Antibody recognition of a heavy-metal-associated domain-containing protein

An arginine stands between two acidic residues on a strand of the target, a heavy-metal-associated domain-containing protein from Planctomycetales. This charged stretch, a neighbouring helix and the surrounding loops form the site for the antibody Fv examined here. All structures and binding outcomes come from computed predictions of the interface, and none is measured.

Target sequence: MNQPVRLLVSAMLLTGWLVSTANAASPVKNASAIVVKDMHCATCAQKIAAKLYAVPAVLEVRADVKSNTAYIVPQSNKQVSPRALWEAVEAAGFEPVALNGPSGSFKSKPTK

Starting Fv: VH: QVQLVQSGAEVKKPGASVKVSCKGSGYTFTDYKMHWVRQAPGQRLEWIGEINPDYGTTKYNQKFKGRVTLTVDISASTAYMELSSLRSEDTAVYYCARTDRRTGTPGDIWGQGTLVTVSS VL: DVVMTQSPLSLPVTPGEPASISCRSSQSLLEGKFVSWYNWYLQKPGQSPQLLIYGISLRASGVPDRFSGSGSGTDFTLKISRVEAEDVGVYYCMQKSYDSTTFGQGTKVEIK

This is the structural model for those sequences.
């Protein structure tokens, strides 16, 4: 069965079923994703996000409890340290499982 | 000292536009999003929108979309909110508020407010 | 649109007594793809708003421990264990989702 294709762009509006919102799922270039063990409640996600927001060059954090994943949007023309993201999740009292971002993919604490 | 200082009060006629400025000092302007919030007399706080000065990207409360434009001048560390097609219901104090880095929400640093009065 | 509904809208208090303000969101913190943020602000007479509570229960810097936040799902509460005269003003709950931020109607707290 054909499902409508939804294209996410920075800004747009709609008539009918061509819906393009500033959807939360639209990835920004250079975004990082960190999977966190047992991030299934709103307060858990908020504690983790607060620590992630404190990492240098982090502009926005979006936490998805259904996938146990936090997405990190960097400041323009700056790099976010994968090690710092990993350590921020640990500092929140949670266990990082995986991190994927511009510096690569990690299944254990990054070295930098 | 971290500050947000807004432009002075304005009196406008219906149908005009207003542009309120918000100058940040004491911090790196591009590291924080800027929120705009208004409050009509005796009414609740109402979020207008936010701008990421680094990317220039905006999000608007749907109520104001089409009438509000948020911009920044990075070299002047200044954010602007322009509201067009003014109505008497737009009479309010307009605030800028710097993002709280822990949450991405309006934080603990707010401008002093700018009264915009729309009357004939 | 998310609607935030506060109760009560007016709260006369006696100094030294506890106070409680409820807020209900029309949308769960977990209903969207990304976790929403839930904050409390105080606007003292003649002042700009100030952040009291972020992330449901976390106190902002300098906020006394007599203020506490709690909640889950759509129901959130701000408590003041012992009201002081300096606590007068209008209290706002707020929800931030990815692309919107919505304040409650406010609760005016005043000394009776």
């Amino acid at each position: 069965m054909n499902q409508p294709v939804r294209l996410l762009v920075s800004a747009m509006l709609l008539t009918g079923w061509l819906v393009s919102t500033a959807n939360a799922a639209s990835p920004v270039k250079n975004a990082s994703a960190i999977v966190v063990k047992d991030m299934h409640c709103a307060t858990c996600a908020q504690k983790i996000a607060a620590k992630l927001y404190a990492v240098p060059a982090v502009l926005e954090v979006r936490a998805d409890v259904k996938s146990n994943t936090a997405y990190i949007v960097p400041q323009s023309n700056k790099q976010v340290s994968p090690r710092a993201l990993w350590e921020a999740v640990e500092a929140a009292g949670f266990e990082p499982v995986a991190l994927n971002g511009p510096s690569g993919s990690f299944k254990s604490k990054p070295t930098k | 000292q971290v500050q947000l200082v807004q432009s002075g009060a304005e009196v406008k006629k219906p149908g005009a536009s207003v542009k309120v400025s918000c100058k940040g000092s004491g911090y790196t302007f591009t590291d924080y999003k800027m929120h705009w919030v208004r409050q009509a007399p005796g009414q609740r706080l109402e979020w207008i929108g936010e701008i990421n000065p680094d990317y220039g990207t905006t999000k608007y409360n749907q109520k104001f979309k089409g009438r509000v434009t948020l911009t920044v001048d990075i070299s002047a560390s200044t954010a602007y909110m322009e509201l067009s097609s003014l109505r008497s219901e737009d009479t309010a104090v307009y605030y800028c508020a710097r993002t709280d880095r822990r949450t991405g929400t309006p934080g603990d640093i707010w401008g002093q407010g700018t009264l915009v009065t729309v009357s004939s | 649109d998310v609607v935030m509904t506060q109760s009560p809208l007016s709260l006369p208090v006696t100094p030294g007594e506890p106070a409680s303000i409820s807020c209900r969101s029309s949308q769960s913190l977990l209903e969207g793809k990304f976790v929403s943020w839930y904050n409390w602000y105080l606007q003292k007479p003649g002042q700009s708003p100030q952040l009291l509570i972020y992330g449901i229960s976390l106190r902002a810097s300098g906020v006394p421990d007599r203020f506490s936040g709690s909640g889950s799902g759509t129901d959130f509460t701000l408590k003041i264990s012992r009201v002081e005269a300096e606590d007068v003003g209008v209290y706002y709950c707020m929800q931030k989702s990815y692309d919107s931020t919505t304040f409650g109607q406010g609760t005016k707290v005043e000394i009776k």

Binder residues carry H: or L: for the heavy or light chain, and target residues have no prefix. Numbering runs sequentially along each chain. Each candidate is made from the best design so far, the incumbent, and compared with it.

The first candidate carries L:G55K in CDR-L2, where the glycine grazes Gln46 on the target helix. With this edit, the binder forms a predicted interaction weaker than that of the incumbent, so glycine stays. The lysine cannot be placed with confidence. A long side chain may lack room so near the helix, but no contacts confirm this.

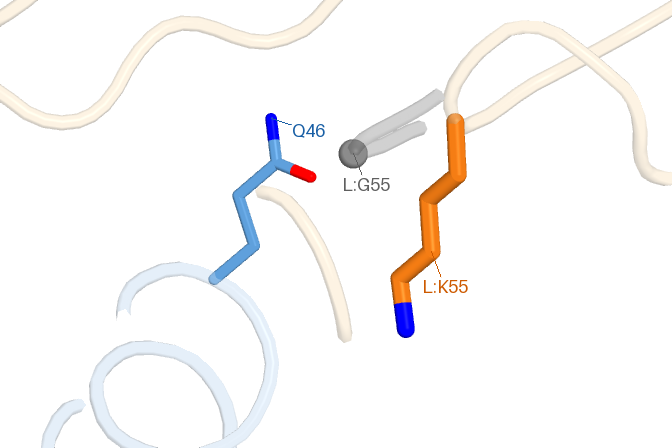
The L:G55K edit beside Gln46, with the old residue in gray, the new one in orange and the target in blue. Only one of the repeated predictions is pictured each time, with dashes for its possible hydrogen bonds; some don't hold up in repeat predictions, and the text doesn't count them.

In CDR-H2, H:D54G removes an aspartate that rests against Ser76 and hydrogen-bonds to its backbone. As modelled, the edit appears to enhance binding, and this candidate becomes the incumbent. The glycine bonds to Ser76 through its own backbone. Elsewhere, H:Arg101 gains a hydrogen bond to the Val55 backbone, while H:Asp31 loses one to Gln75. Glycine's conformational freedom may let the loop settle more comfortably against the target.

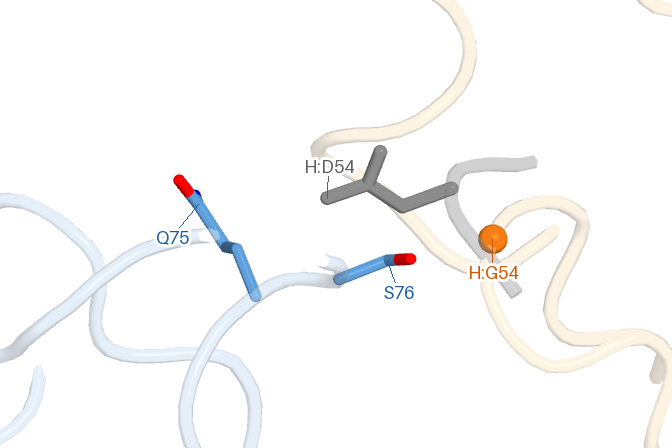
The H:D54G edit with target residues Gln75 and Ser76.

L:K33P puts proline in place of a CDR-L1 lysine that forms a salt bridge with Asp64. The variant shows far poorer predicted binding and is set aside. No reliable pose emerges for it. Proline removes the charge, but it also restricts the backbone and lacks an amide hydrogen, so a distorted loop could matter more than the missing ion pair.

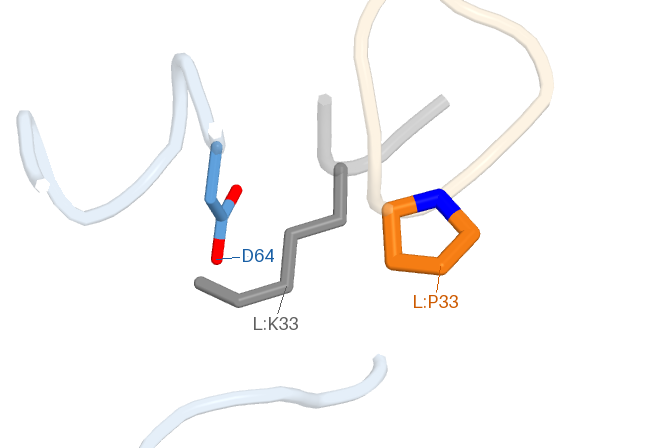
The L:K33P edit with target residue Asp64.

H:N52T alters a CDR-H2 asparagine at the fringe of Leu59. Carrying threonine, the binder is predicted to hold the target more strongly than the incumbent does, and the edit is kept. The new residue meets Leu59 just as lightly, so the contacts do not explain the gain. Its branched side chain might help to set the shape of the loop.

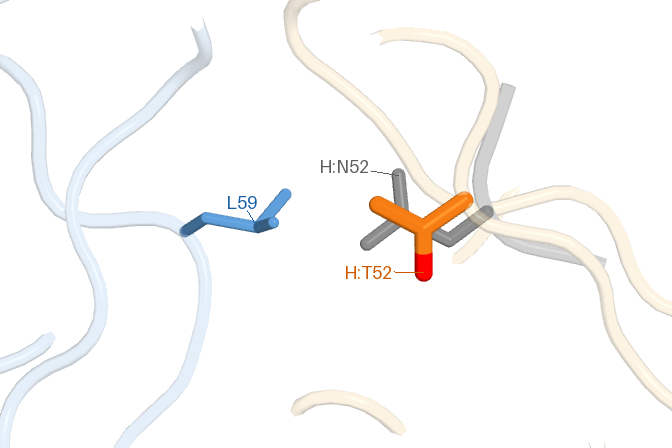
The H:N52T edit with target residue Leu59.

In CDR-H3, H:T103D replaces a threonine that brushes Tyr53 on the helix. The modelled edit appears to improve binding and joins the incumbent. The backbone of H:Asp103 now hydrogen-bonds to Tyr53, while H:Tyr55 loses contact with Val28. Because the new bond uses the main chain, the benefit probably reflects loop placement more than negative charge.

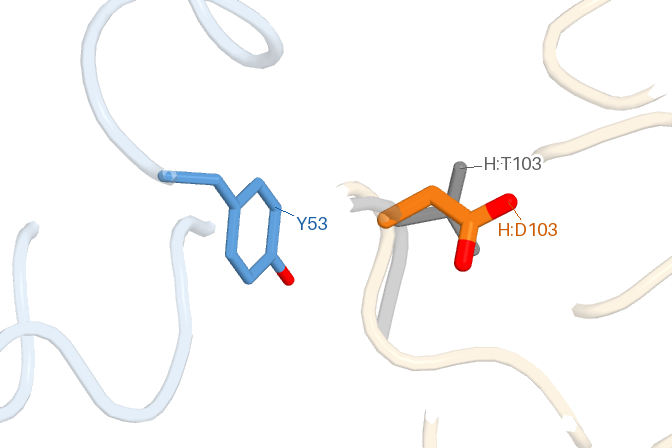
The H:T103D edit with target residue Tyr53.

Further along CDR-H3, H:D108G removes an aspartate that has no lasting contact with the target. The variant shows essentially unchanged predicted binding, and the incumbent stands. Glycine makes no stable contact either, which suggests that this position contributes little to recognition.

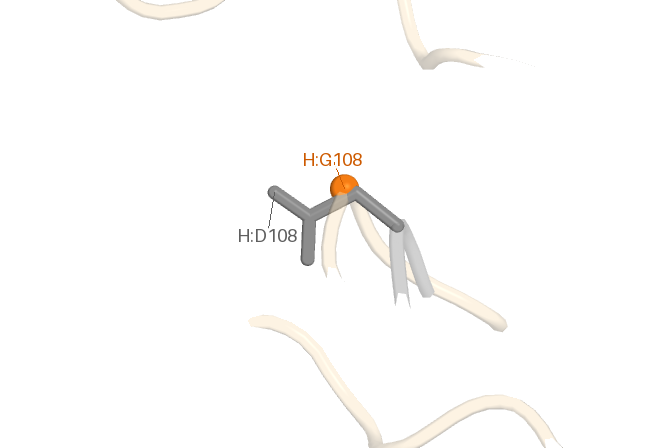
The H:D108G edit, with no target residue near enough to draw.

L:Y38L exchanges a CDR-L1 tyrosine, also without a persistent target partner, for leucine. The resulting binder forms a computed interaction that roughly matches the incumbent's, and the edit is not retained. Leucine likewise stays clear of the target. The salt bridge from L:Lys33 to Asp64 disappears at no evident cost, supporting the idea that proline at that lysine's position does more than remove a charge.

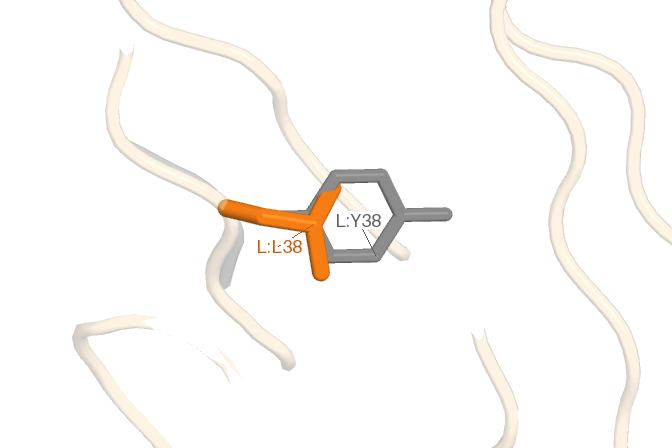
The L:Y38L edit, with no target residue within drawing distance.

H:K33N changes the CDR-H1 lysine that pairs with Glu60 on the charged strand. In the model, this edit appears to impair binding severely, and lysine is kept. The asparagine has no dependable placement. Being shorter and neutral, it cannot reproduce the salt bridge, whose loss is the likeliest cause.

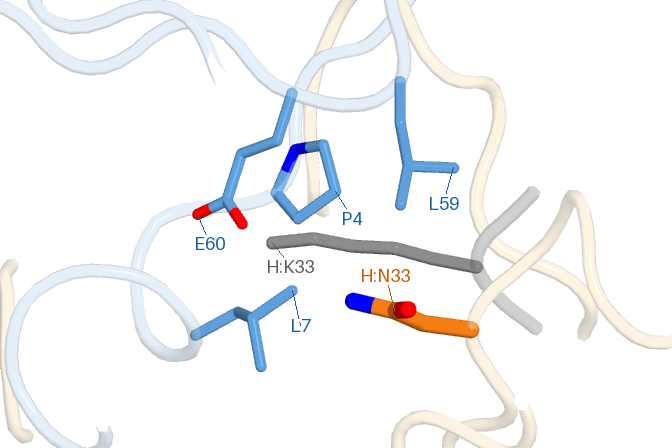
The H:K33N edit with target residues Pro4, Leu7, Leu59 and Glu60.

L:V35Y enlarges a CDR-L1 valine that nestles against Ala42, Ala45 and Ala63 and shares a backbone-to-backbone hydrogen bond with Ala63. The variant shows much poorer predicted binding and is dropped. Tyrosine keeps the backbone bond but trades Ala42 for Gln46, and the binder shifts. L:Lys33 parts from Asp64 and L:Phe34 from Ala63, while Glu60 gains packing from H:Lys33 but also an acidic neighbour in H:Glu50. The alanine-lined patch seems unable to take a large ring without displacing the surrounding interface.

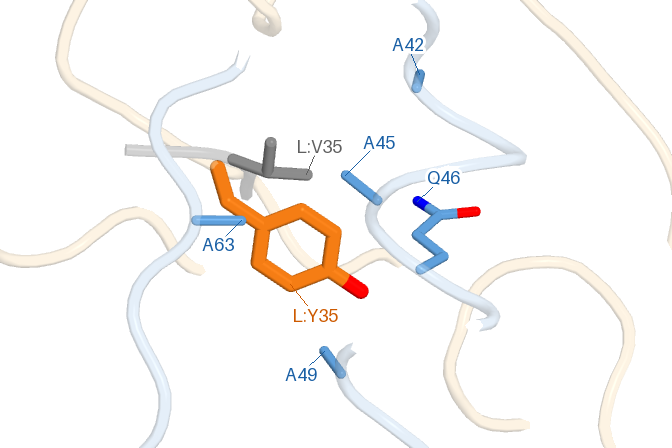
The L:V35Y edit with Ala42, Ala45, Gln46, Ala49 and Ala63 of the target, the old binder laid onto the new pose.

One position earlier, L:F34I replaces a phenylalanine lying across Arg62, Ala63, Asp64 and Tyr71. Carrying isoleucine, the binder is expected to interact more weakly than the incumbent, which remains in place. The new side chain reaches only Arg62 and Asp64. The links from H:Gly54 to Ser76, L:Lys33 to Asp64 and L:Val35 to Ala42 are lost. H:Tyr55 regains Val28, and Glu60 acquires a salt bridge with H:Lys59 but again nears H:Glu50. A flat ring probably covers this strand surface better than a compact, branched group.

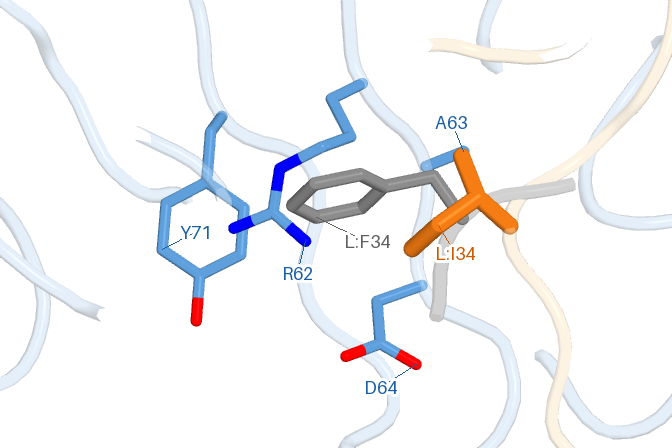
The L:F34I edit with target residues Arg62, Ala63, Asp64 and Tyr71.

H:R101K substitutes lysine for the CDR-H3 arginine that hydrogen-bonds to the Val55 backbone. The modelled exchange appears to leave binding about the same, so arginine stays. Lysine only skims Tyr53, Val58 and Gln75. The hydrogen bond therefore looks dispensable, although the need for a positive charge remains untested.

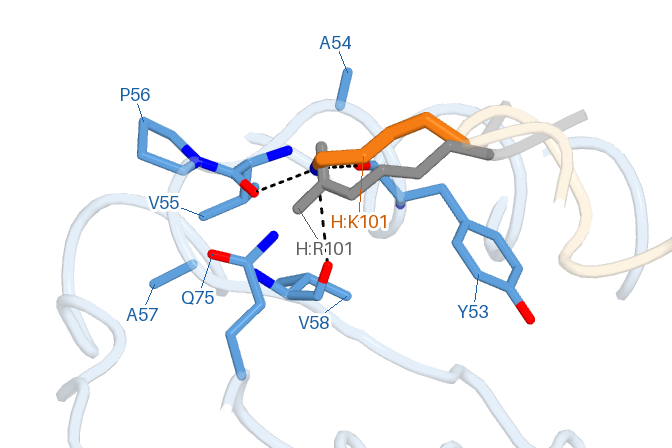
The H:R101K edit with the target segment from Tyr53 to Val58, and Gln75.

L:L30E introduces an acid where a CDR-L1 leucine leans on Ala42 and Val65. The variant shows little change in predicted binding and is not carried forward. Glutamate preserves both contacts and adds a hydrogen bond to the Ala42 backbone, while L:Val35 picks up Gln46. Its methylene groups may stand in for leucine, with the new bond offsetting the cost of stripping water from the carboxylate.

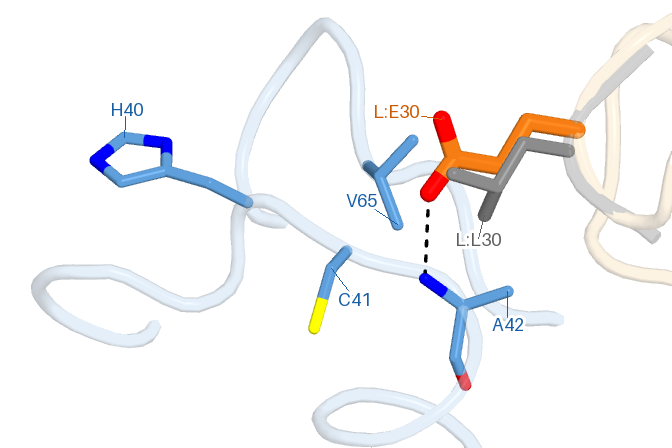
The L:L30E edit with His40, Cys41, Ala42 and Val65 of the target, the old binder laid onto the new pose.

H:D103M revisits the CDR-H3 residue whose backbone bonds to Tyr53. With methionine, the binder forms a predicted interaction on a par with the incumbent's, and aspartate is retained. Methionine makes only glancing contact with Tyr53, but the backbone of H:Gly104 takes over the hydrogen bond. H:Tyr55 touches Val28 again, and L:Trp37 exchanges Gln46 for Ala50. Aspartate and methionine thus both allow a main-chain bond from this loop to Tyr53, which may be what the original threonine fails to support.

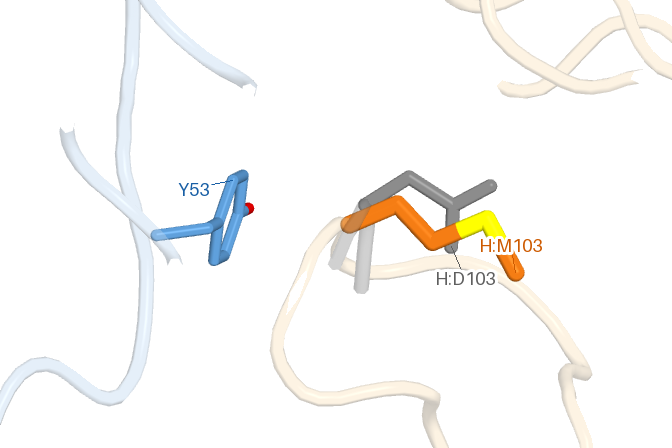
The H:D103M edit with target residue Tyr53.

H:Y55D replaces a CDR-H2 tyrosine that sits among Pro27, Leu59, Val73 and Ser76 and hydrogen-bonds to the Pro74 backbone. As modelled, the edit appears to weaken binding greatly, and it is rejected. Aspartate finds no stable partner and H:Gly54 loses its bond to Ser76, although L:Tyr98 gains one to Arg62. A short, charged group is presumably unable to fill this largely nonpolar site or to reach Pro74.

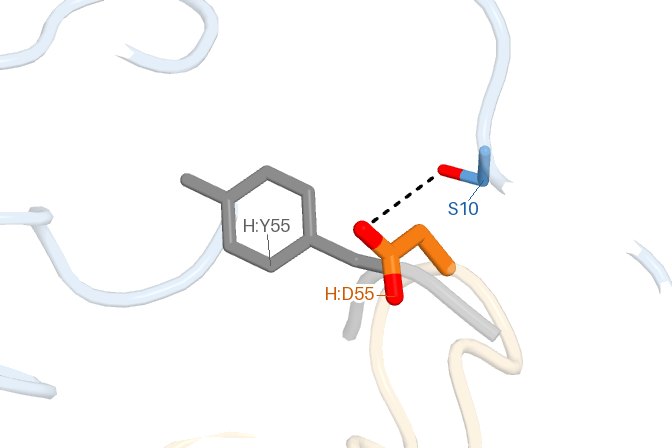
The H:Y55D edit with Ser10 of the target, the old binder laid onto the new pose.

The best design of the series carries H:N52T/D54G/T103D with an unaltered light chain. Its predicted binding is far better than that of the starting Fv, and its interface is modelled with confidence.

Final Fv: VH: QVQLVQSGAEVKKPGASVKVSCKGSGYTFTDYKMHWVRQAPGQRLEWIGEITPGYGTTKYNQKFKGRVTLTVDISASTAYMELSSLRSEDTAVYYCARTDRRDGTPGDIWGQGTLVTVSS VL: DVVMTQSPLSLPVTPGEPASISCRSSQSLLEGKFVSWYNWYLQKPGQSPQLLIYGISLRASGVPDRFSGSGSGTDFTLKISRVEAEDVGVYYCMQKSYDSTTFGQGTKVEIK

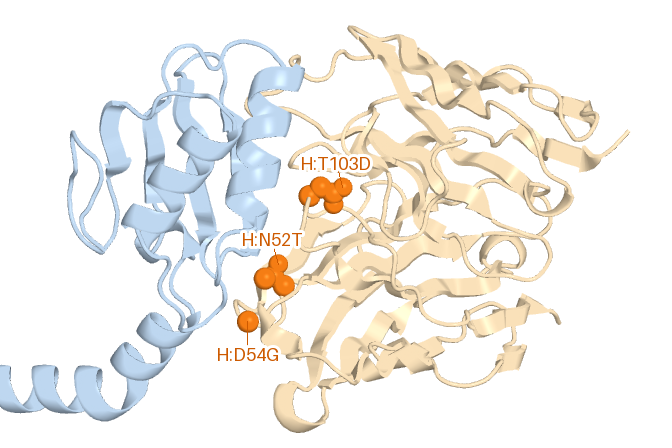
The final complex, with the target in pale blue, the binder in pale orange and the side chains that differ from the start as orange spheres.

Against this target, the predictions favor a lysine at H:33 facing Glu60, a tyrosine at H:55 against Leu59 and Val73, an aromatic ring at L:34 across the strand surface, and a small nonpolar residue at L:35 among the alanines. Around these anchors they prefer threonine at H:52, glycine at H:54 and a CDR-H3 that offers its backbone to Tyr53, with either aspartate or methionine at H:103. They tolerate the substitutions tried at L:30, L:38, H:101 and H:108. They disfavor proline at L:33, a bulky ring at L:35, lysine in place of glycine at L:55, a short neutral residue at H:33, and loss of the ring at H:55 or L:34.